Side-chain changes in a nanobody against molybdenum cofactor biosynthesis protein B

The target is this Companilactobacillus protein, or possibly one domain of it: MIDFGIITVSDTRTEVTDKSGQYIQTAMTEAGNNFVKKYIVKDDAQQITDAYNQLLTTSCKLILVNGGTGIARRDVTIDTLEPKFIKVIPGFGEYFRRISVDDIGLKALVSGAAAGITDSDQICYLLPGSTNACKTALEQIILPDLEHLIKEITK

The starting binder is a nanobody (VHH): QVQLQESGGGSVQAGGSLTLSCAASGYSFTIYWMGWFRQAPGKENEGVAAIFVDTGTTTYADSVKGRFTISRDNAKDTVYLRMNSLKPEDTAIYYCASLIKPEGRRSPRVYWGQGTQVTVSS

In silico complex, binder last:
């Protein structure tokens, strides 16, 4: 249906231990989409930027970033990527946090999440690193609306 | 620059009450939710209560439900936490937190206050 890429942001995860990246790839592929590329990068602004820029040049219509969105000083994903979006989707993070309260309680409210449109007219989601957070985002928000959103950005 | 300022902390005997307040200030901004988190010595930060500005919906941690009430001043960007039937276990630094979008920013972000100490003695 659409081409997608993944960026996992973690100081510690490897290809074998990246459960969230593996979940995202499996869930998206089972939904009929085409996996293009995954990067695993450190919680480092330059590495995150480099992976993002690589995906800007691909056939991806969707970029799914997980990790580095918390409140720690090393959590730089949103601060790094959000300024690069040509348009922000302001409702995504708000909705994600609100539905996450039902699952993990009030700590969900401080979970970082954002979404926007890239210079290459792709949708980019910035998600928390836990597999549970990725499941919530994909199953309850991203996948249900994906066809509509792709139609809107390709008009 | 958006800032959050807490007030109302202090010391109280078990069974007593305190009301915390938190005001958001700055130039032009939009608030999406306001809430309270706390951190006791040697423990992780935990959520206490929050109110969503658009719906007025409130949510509470199980440990404070029925004892604490969060409310918001309609005319001001101020949230209150009324804490009744306080227990020694409620002793912590209480932090105001809020999801705020300042004018000029592309998306909202979580802002934190400096914290106010609440001490409940037996």

The site is largely helical. It includes the target's acidic D79, E82 and E94, basic R97 and R98, and hydrophobic L106, L109 and V110. Numbering runs sequentially along each chain, without an antibody scheme.

Every structure and outcome here is a computed prediction, with no affinity measurement behind it. Each variant is made from, and compared with, the template, meaning the best design so far.

The binder's D54, in CDR2, forms a salt bridge with target R98. Should we worry that D54->E might wreck binding? There is cause for concern: binding is predicted to worsen, so D54 stays. The variant has no reliable pose, leaving its contacts unknown. Since the charge is unchanged, the extra length may be the problem.

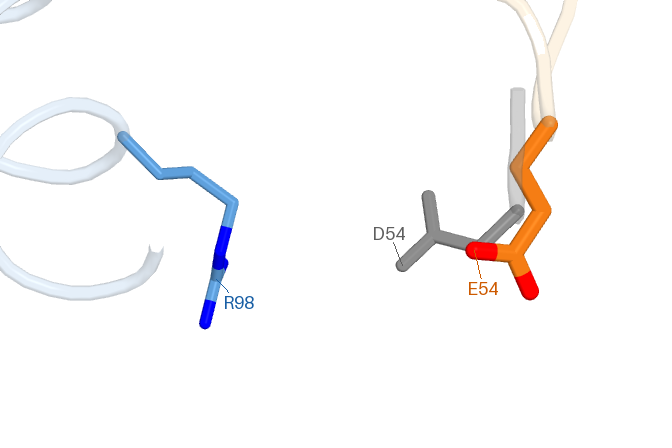
D54->E beside target R98, with the old side chain in gray, the new one in orange and the target in blue. Throughout, dashed lines are the polar contacts of just the one model drawn; the description keeps to bonds found in a majority of the models.

The binder's T59, also in CDR2, rests against target L106. Is T59->D expected to raise or lower affinity? Neither, so the template stands. D59 still meets L106, though binder Y32 loses its contact with target E94. This position seems to tolerate a small polar side chain, charged or not.

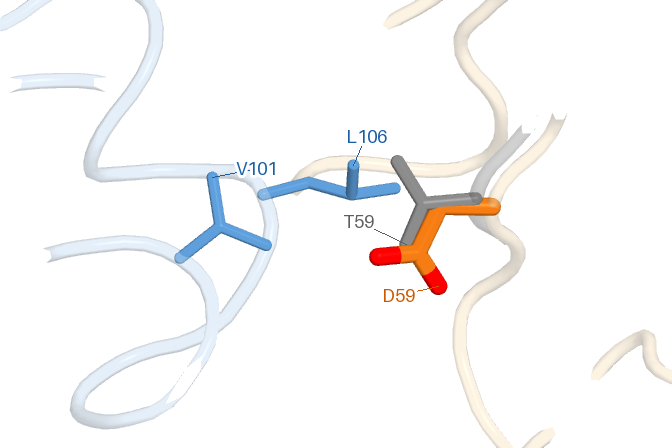
T59->D with target V101 and L106.

In CDR3, the binder's L99 only grazes target E94 and R97. If L99->R were made, would binding suffer? No, it is predicted to improve, and this becomes the template. R99 lies against both residues and forms a salt bridge with E94. Elsewhere, binder W33 gains contact with target V110, while binder F37 leaves target L106. Arginine's reach and polar tip probably suit this spot, despite the like charge on R97.

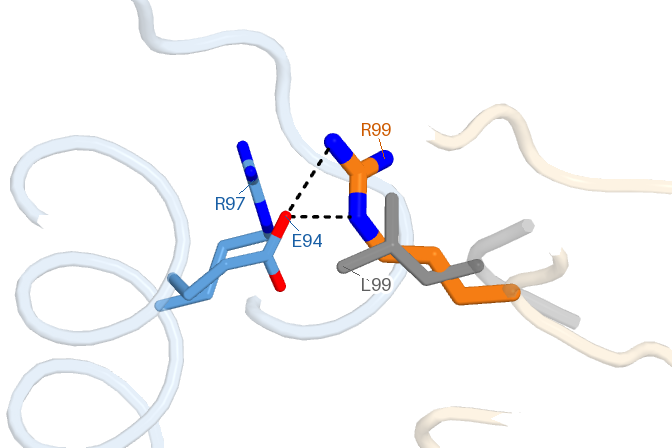
L99->R with target E94 and R97.

The binder's T55, in CDR2, just brushes target R98. Would the T55->D variant outcompete the template? The prediction says it plausibly would, and the change is carried forward. D55 forms a salt bridge with R98, and binder F37 regains target L106. Turning a glancing contact into a charge pair is the likely benefit.

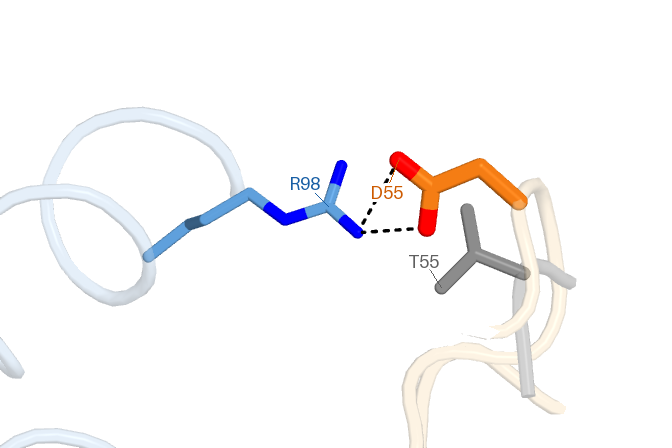
T55->D with target R98.

The binder's F52, in CDR2, packs against target R98 and L109. Is F52->Y a threat to binding? No, predicted binding is about the same, and F52 stays. Tyrosine meets the same two residues, suggesting that the ring does the work and the hydroxyl adds little.

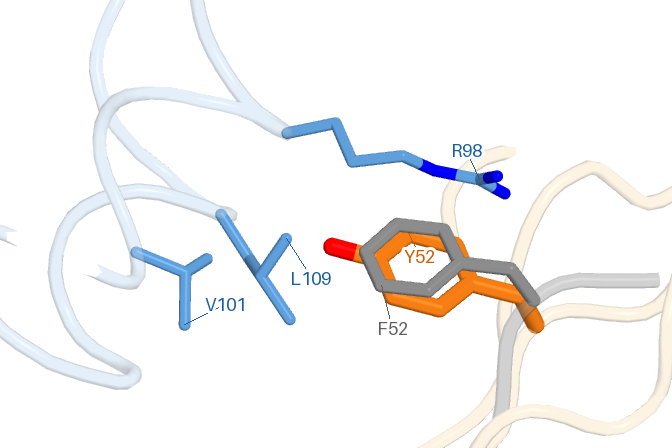
F52->Y with target R98, V101 and L109.

Back in the binder at D54, which pairs with target R98, should D54->Y enhance or reduce affinity? It is expected to reduce it sharply, and the variant is dropped. Y54 finds no lasting target contact, and binder F37 loses target L106, although binder R109 gains a salt bridge with target D79. Together with the glutamate result, this suggests that larger side chains fit poorly here.

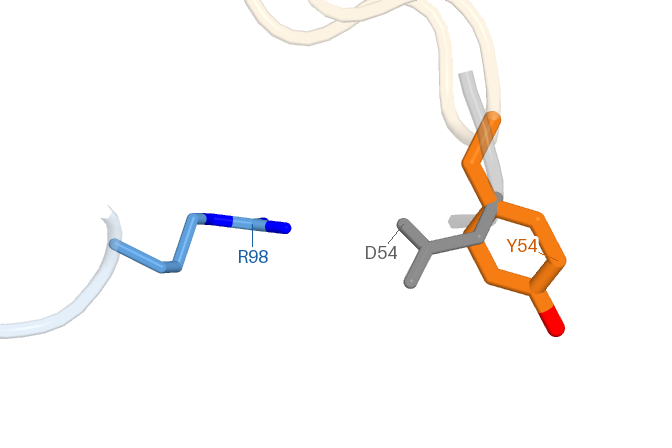
D54->Y with target R98.

The binder's Y32, in CDR1, leans on target E94, and its F52 on target R98 and L109. Would binding suffer with Y32->H and F52->M together? Yes, the predicted loss is large, and neither is kept. Both new residues retain those partners, but binder F37 loses target L106 and binder R99 no longer packs against E94. The smaller histidine or the flexible methionine may fit less snugly, but their effects cannot be separated.

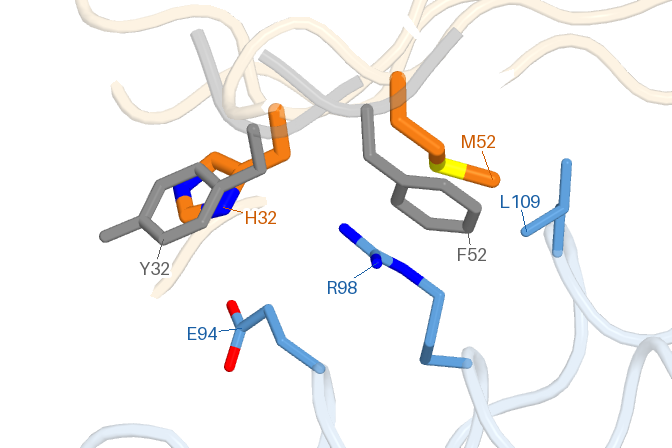
Y32->H and F52->M with target E94, R98 and L109.

Would Y32->E alone, replacing the binder ring that rests on target E94, beat the template? Plausibly yes: it is predicted to bind better and becomes the template. E32 stays against the like-charged E94 but forms a salt bridge with target R97. Binder W33 gains a hydrogen bond to the target backbone at L109, and binder R99 gains them at L109 and V110. These bonds apparently outweigh the repulsion and some lost packing by binder W33, F37 and R99.

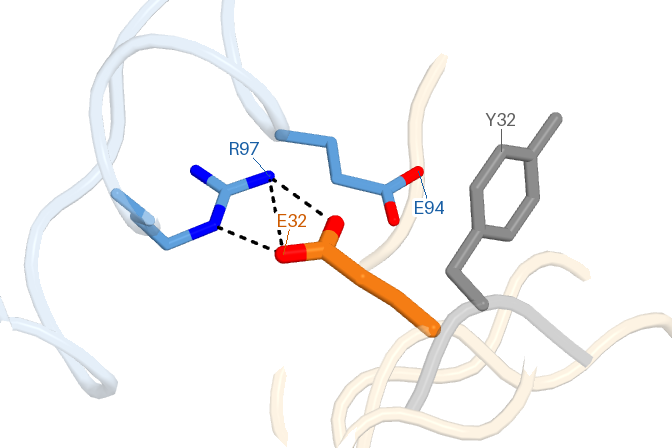
Y32->E with target E94 and R97.

The binder's F29, in CDR1, has no persistent contact with the target. Should F29->Y worry us? No, it seems to leave predicted binding alone, and the template is unchanged. Y29 also stays clear of the target, so its hydroxyl presumably has nothing to offer the interface.

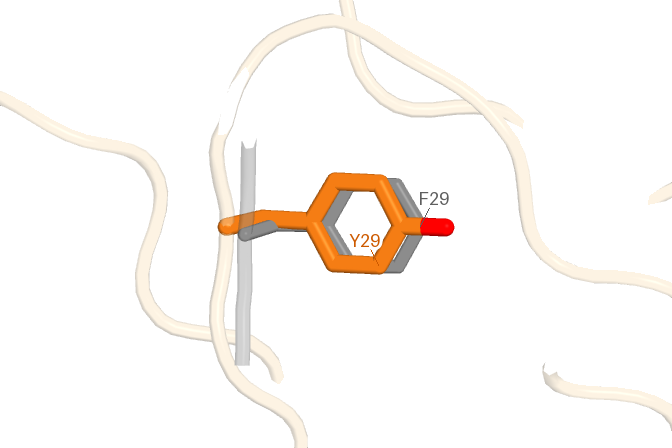
F29->Y, with no target residue near enough to draw.

The binder's S107, in CDR3, hydrogen-bonds to target E82. Is S107->T expected to strengthen or weaken binding? It is expected to do neither, and serine stays. T107 only skims target I78, E82 and A114, so the serine's hydrogen bond appears dispensable.

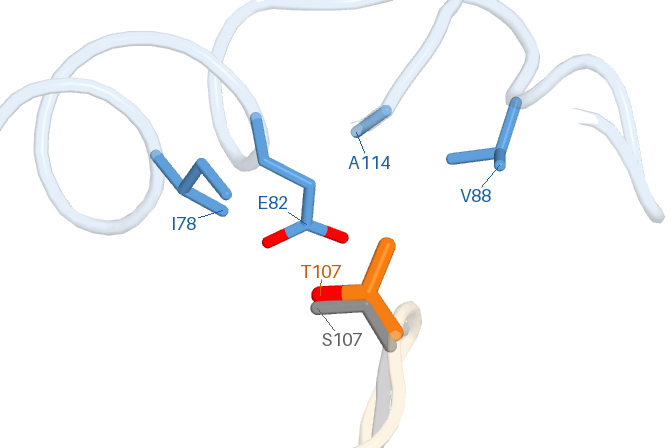
S107->T with target I78, E82, V88 and A114.

The binder's T57, in CDR2, lightly touches target R98. Its R99 lies along target R97 and hydrogen-bonds to the backbone of target L109, V110 and S111. Would T57->L with R99->Y cost any binding? Yes, it is predicted to, and both are discarded. L57 remains marginal, while Y99 packs and hydrogen-bonds with R97 but makes none of the backbone bonds. Their loss is a likely cause, though the pair does not isolate it.

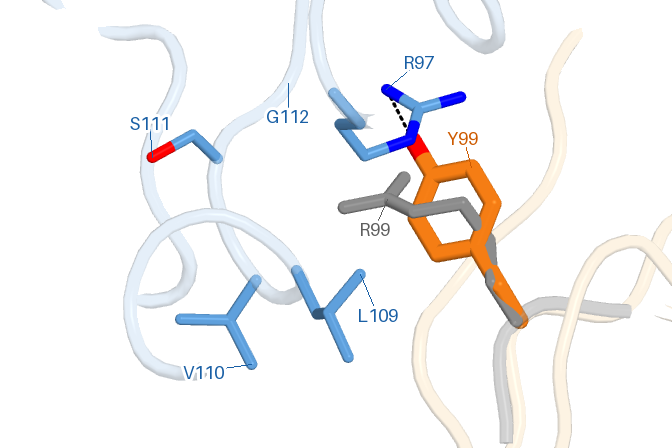
R99->Y with target R97, L109, V110, S111 and G112.

The binder's R106, in CDR3, hydrogen-bonds to the backbone of target E82, P83 and F85 and rests on E82 and V88. Would an R106->K variant outcompete the template? Probably not; they are evenly matched in the prediction, and arginine stays. K106 makes only faint contact with E82 and P83. The contacts do not explain why losing those bonds costs so little.

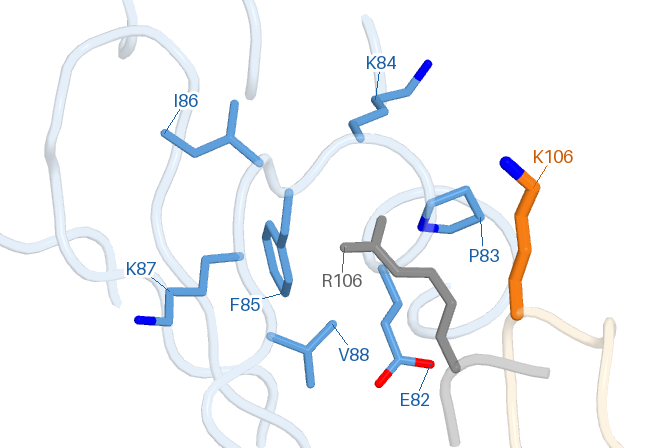
R106->K with target E82, V88 and the residues between them.

In the current template, the binder's D54 sits near the like charge of target E94. Is D54->T likely to damage binding? No, the prediction is about level, and D54 is retained. T54 hydrogen-bonds to target E94 and R98. With binder D55 available to pair with R98, a compact polar side chain seems enough here, even without a charge.

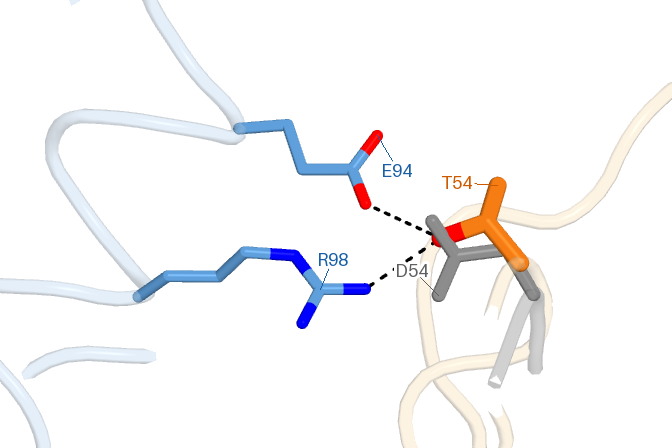
D54->T with target E94 and R98.

Neither the binder's S28, in CDR1, nor its P102, in CDR3, keeps contact with the target. Are S28->T and P102->T together expected to raise or lower affinity? They are expected to raise it, and both join the template. Neither threonine engages the target steadily, but binder S107 gains a backbone hydrogen bond with target E82, and binder R109 a salt bridge with target D79. A shift in loop shape could be responsible, though neither change can be credited alone.

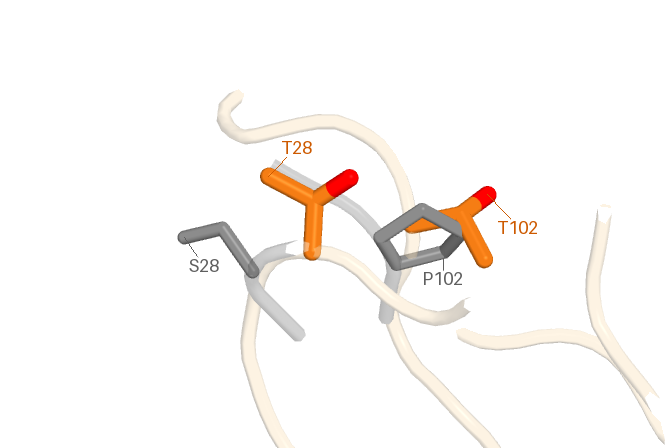
S28->T and P102->T, with no target residue within drawing range.

The binder's E32 lies against target E94 and pairs with target R97, while its CDR1 neighbor W33 packs on target L109 and hydrogen-bonds to its backbone. If E32->N and W33->Y were made, would binding suffer? Yes, predicted binding falls steeply, and the template stands. Y33 keeps both L109 interactions, but N32 hardly reaches E94 or R97. Binder R99 loses its backbone bond with target V110, and binder S107 its backbone bond with target E82. The missing salt bridge, the smaller ring or both could be responsible.

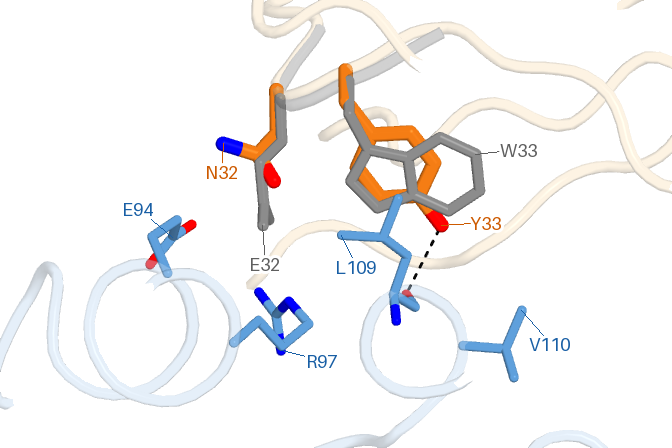
E32->N and W33->Y with target E94, R97, L109 and V110.

The binder's R99 still lies along target R97 and bonds to the target backbone from L109 to S111. Would R99->Q outcompete the template? No, it is predicted to lose, and arginine stays. Q99 keeps the R97 packing without the backbone bonds. Binder R105 gains a salt bridge with target D79, and binder V110 meets target V110, but these do not compensate. Arginine's reach and multiple hydrogen-bond donors probably matter more than relieving repulsion with R97.

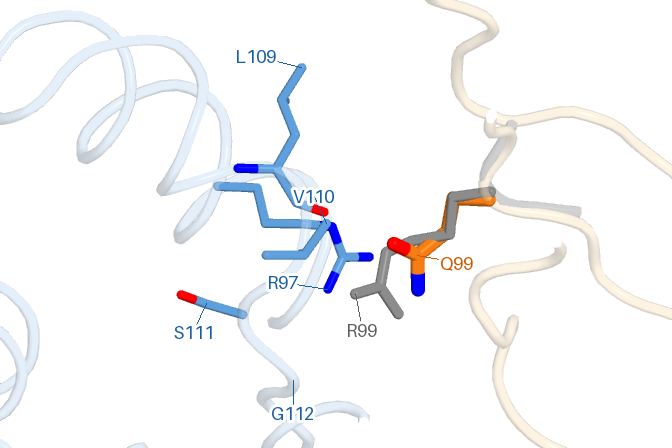
R99->Q with target R97, L109, V110, S111 and G112.

The best design carries S28->T, Y32->E, T55->D, L99->R and P102->T. It is predicted to bind far better than the start, with a confidently modelled interface. Its sequence is: QVQLQESGGGSVQAGGSLTLSCAASGYTFTIEWMGWFRQAPGKENEGVAAIFVDDGTTTYADSVKGRFTISRDNAKDTVYLRMNSLKPEDTAIYYCASRIKTEGRRSPRVYWGQGTQVTVSS

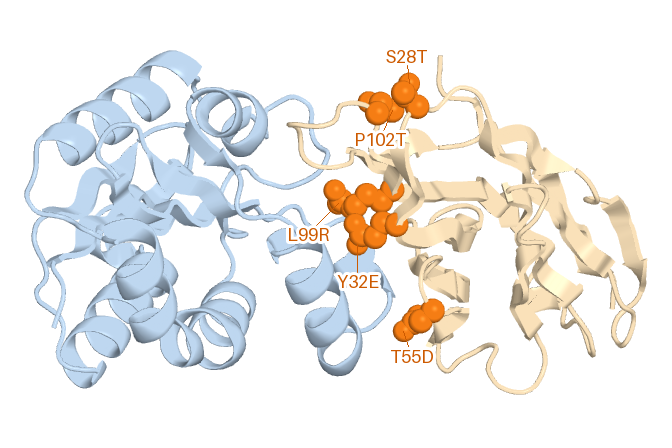
The final complex, with the target in pale blue, the binder in pale orange and the changed side chains as orange spheres.

The predictions favor a binder that meets the target's arginines with acids: glutamate at binder position 32 for R97, and aspartate at 55 for R98. They favor arginine at binder position 99, reaching the target backbone from L109 to S111, and a small polar residue, aspartate or threonine, at 54. Binder W33 and an aromatic ring at 52 cover target L109, while framework F37 and W112 cover target V110. Threonines at binder positions 28 and 102 are favored as a pair, apparently indirectly.

Binder positions 29, 59, 106 and 107 tolerate the changes tried. What the predictions disfavor is a larger side chain at binder position 54, giving up arginine at 99, and the pairings of Y32->H with F52->M and E32->N with W33->Y.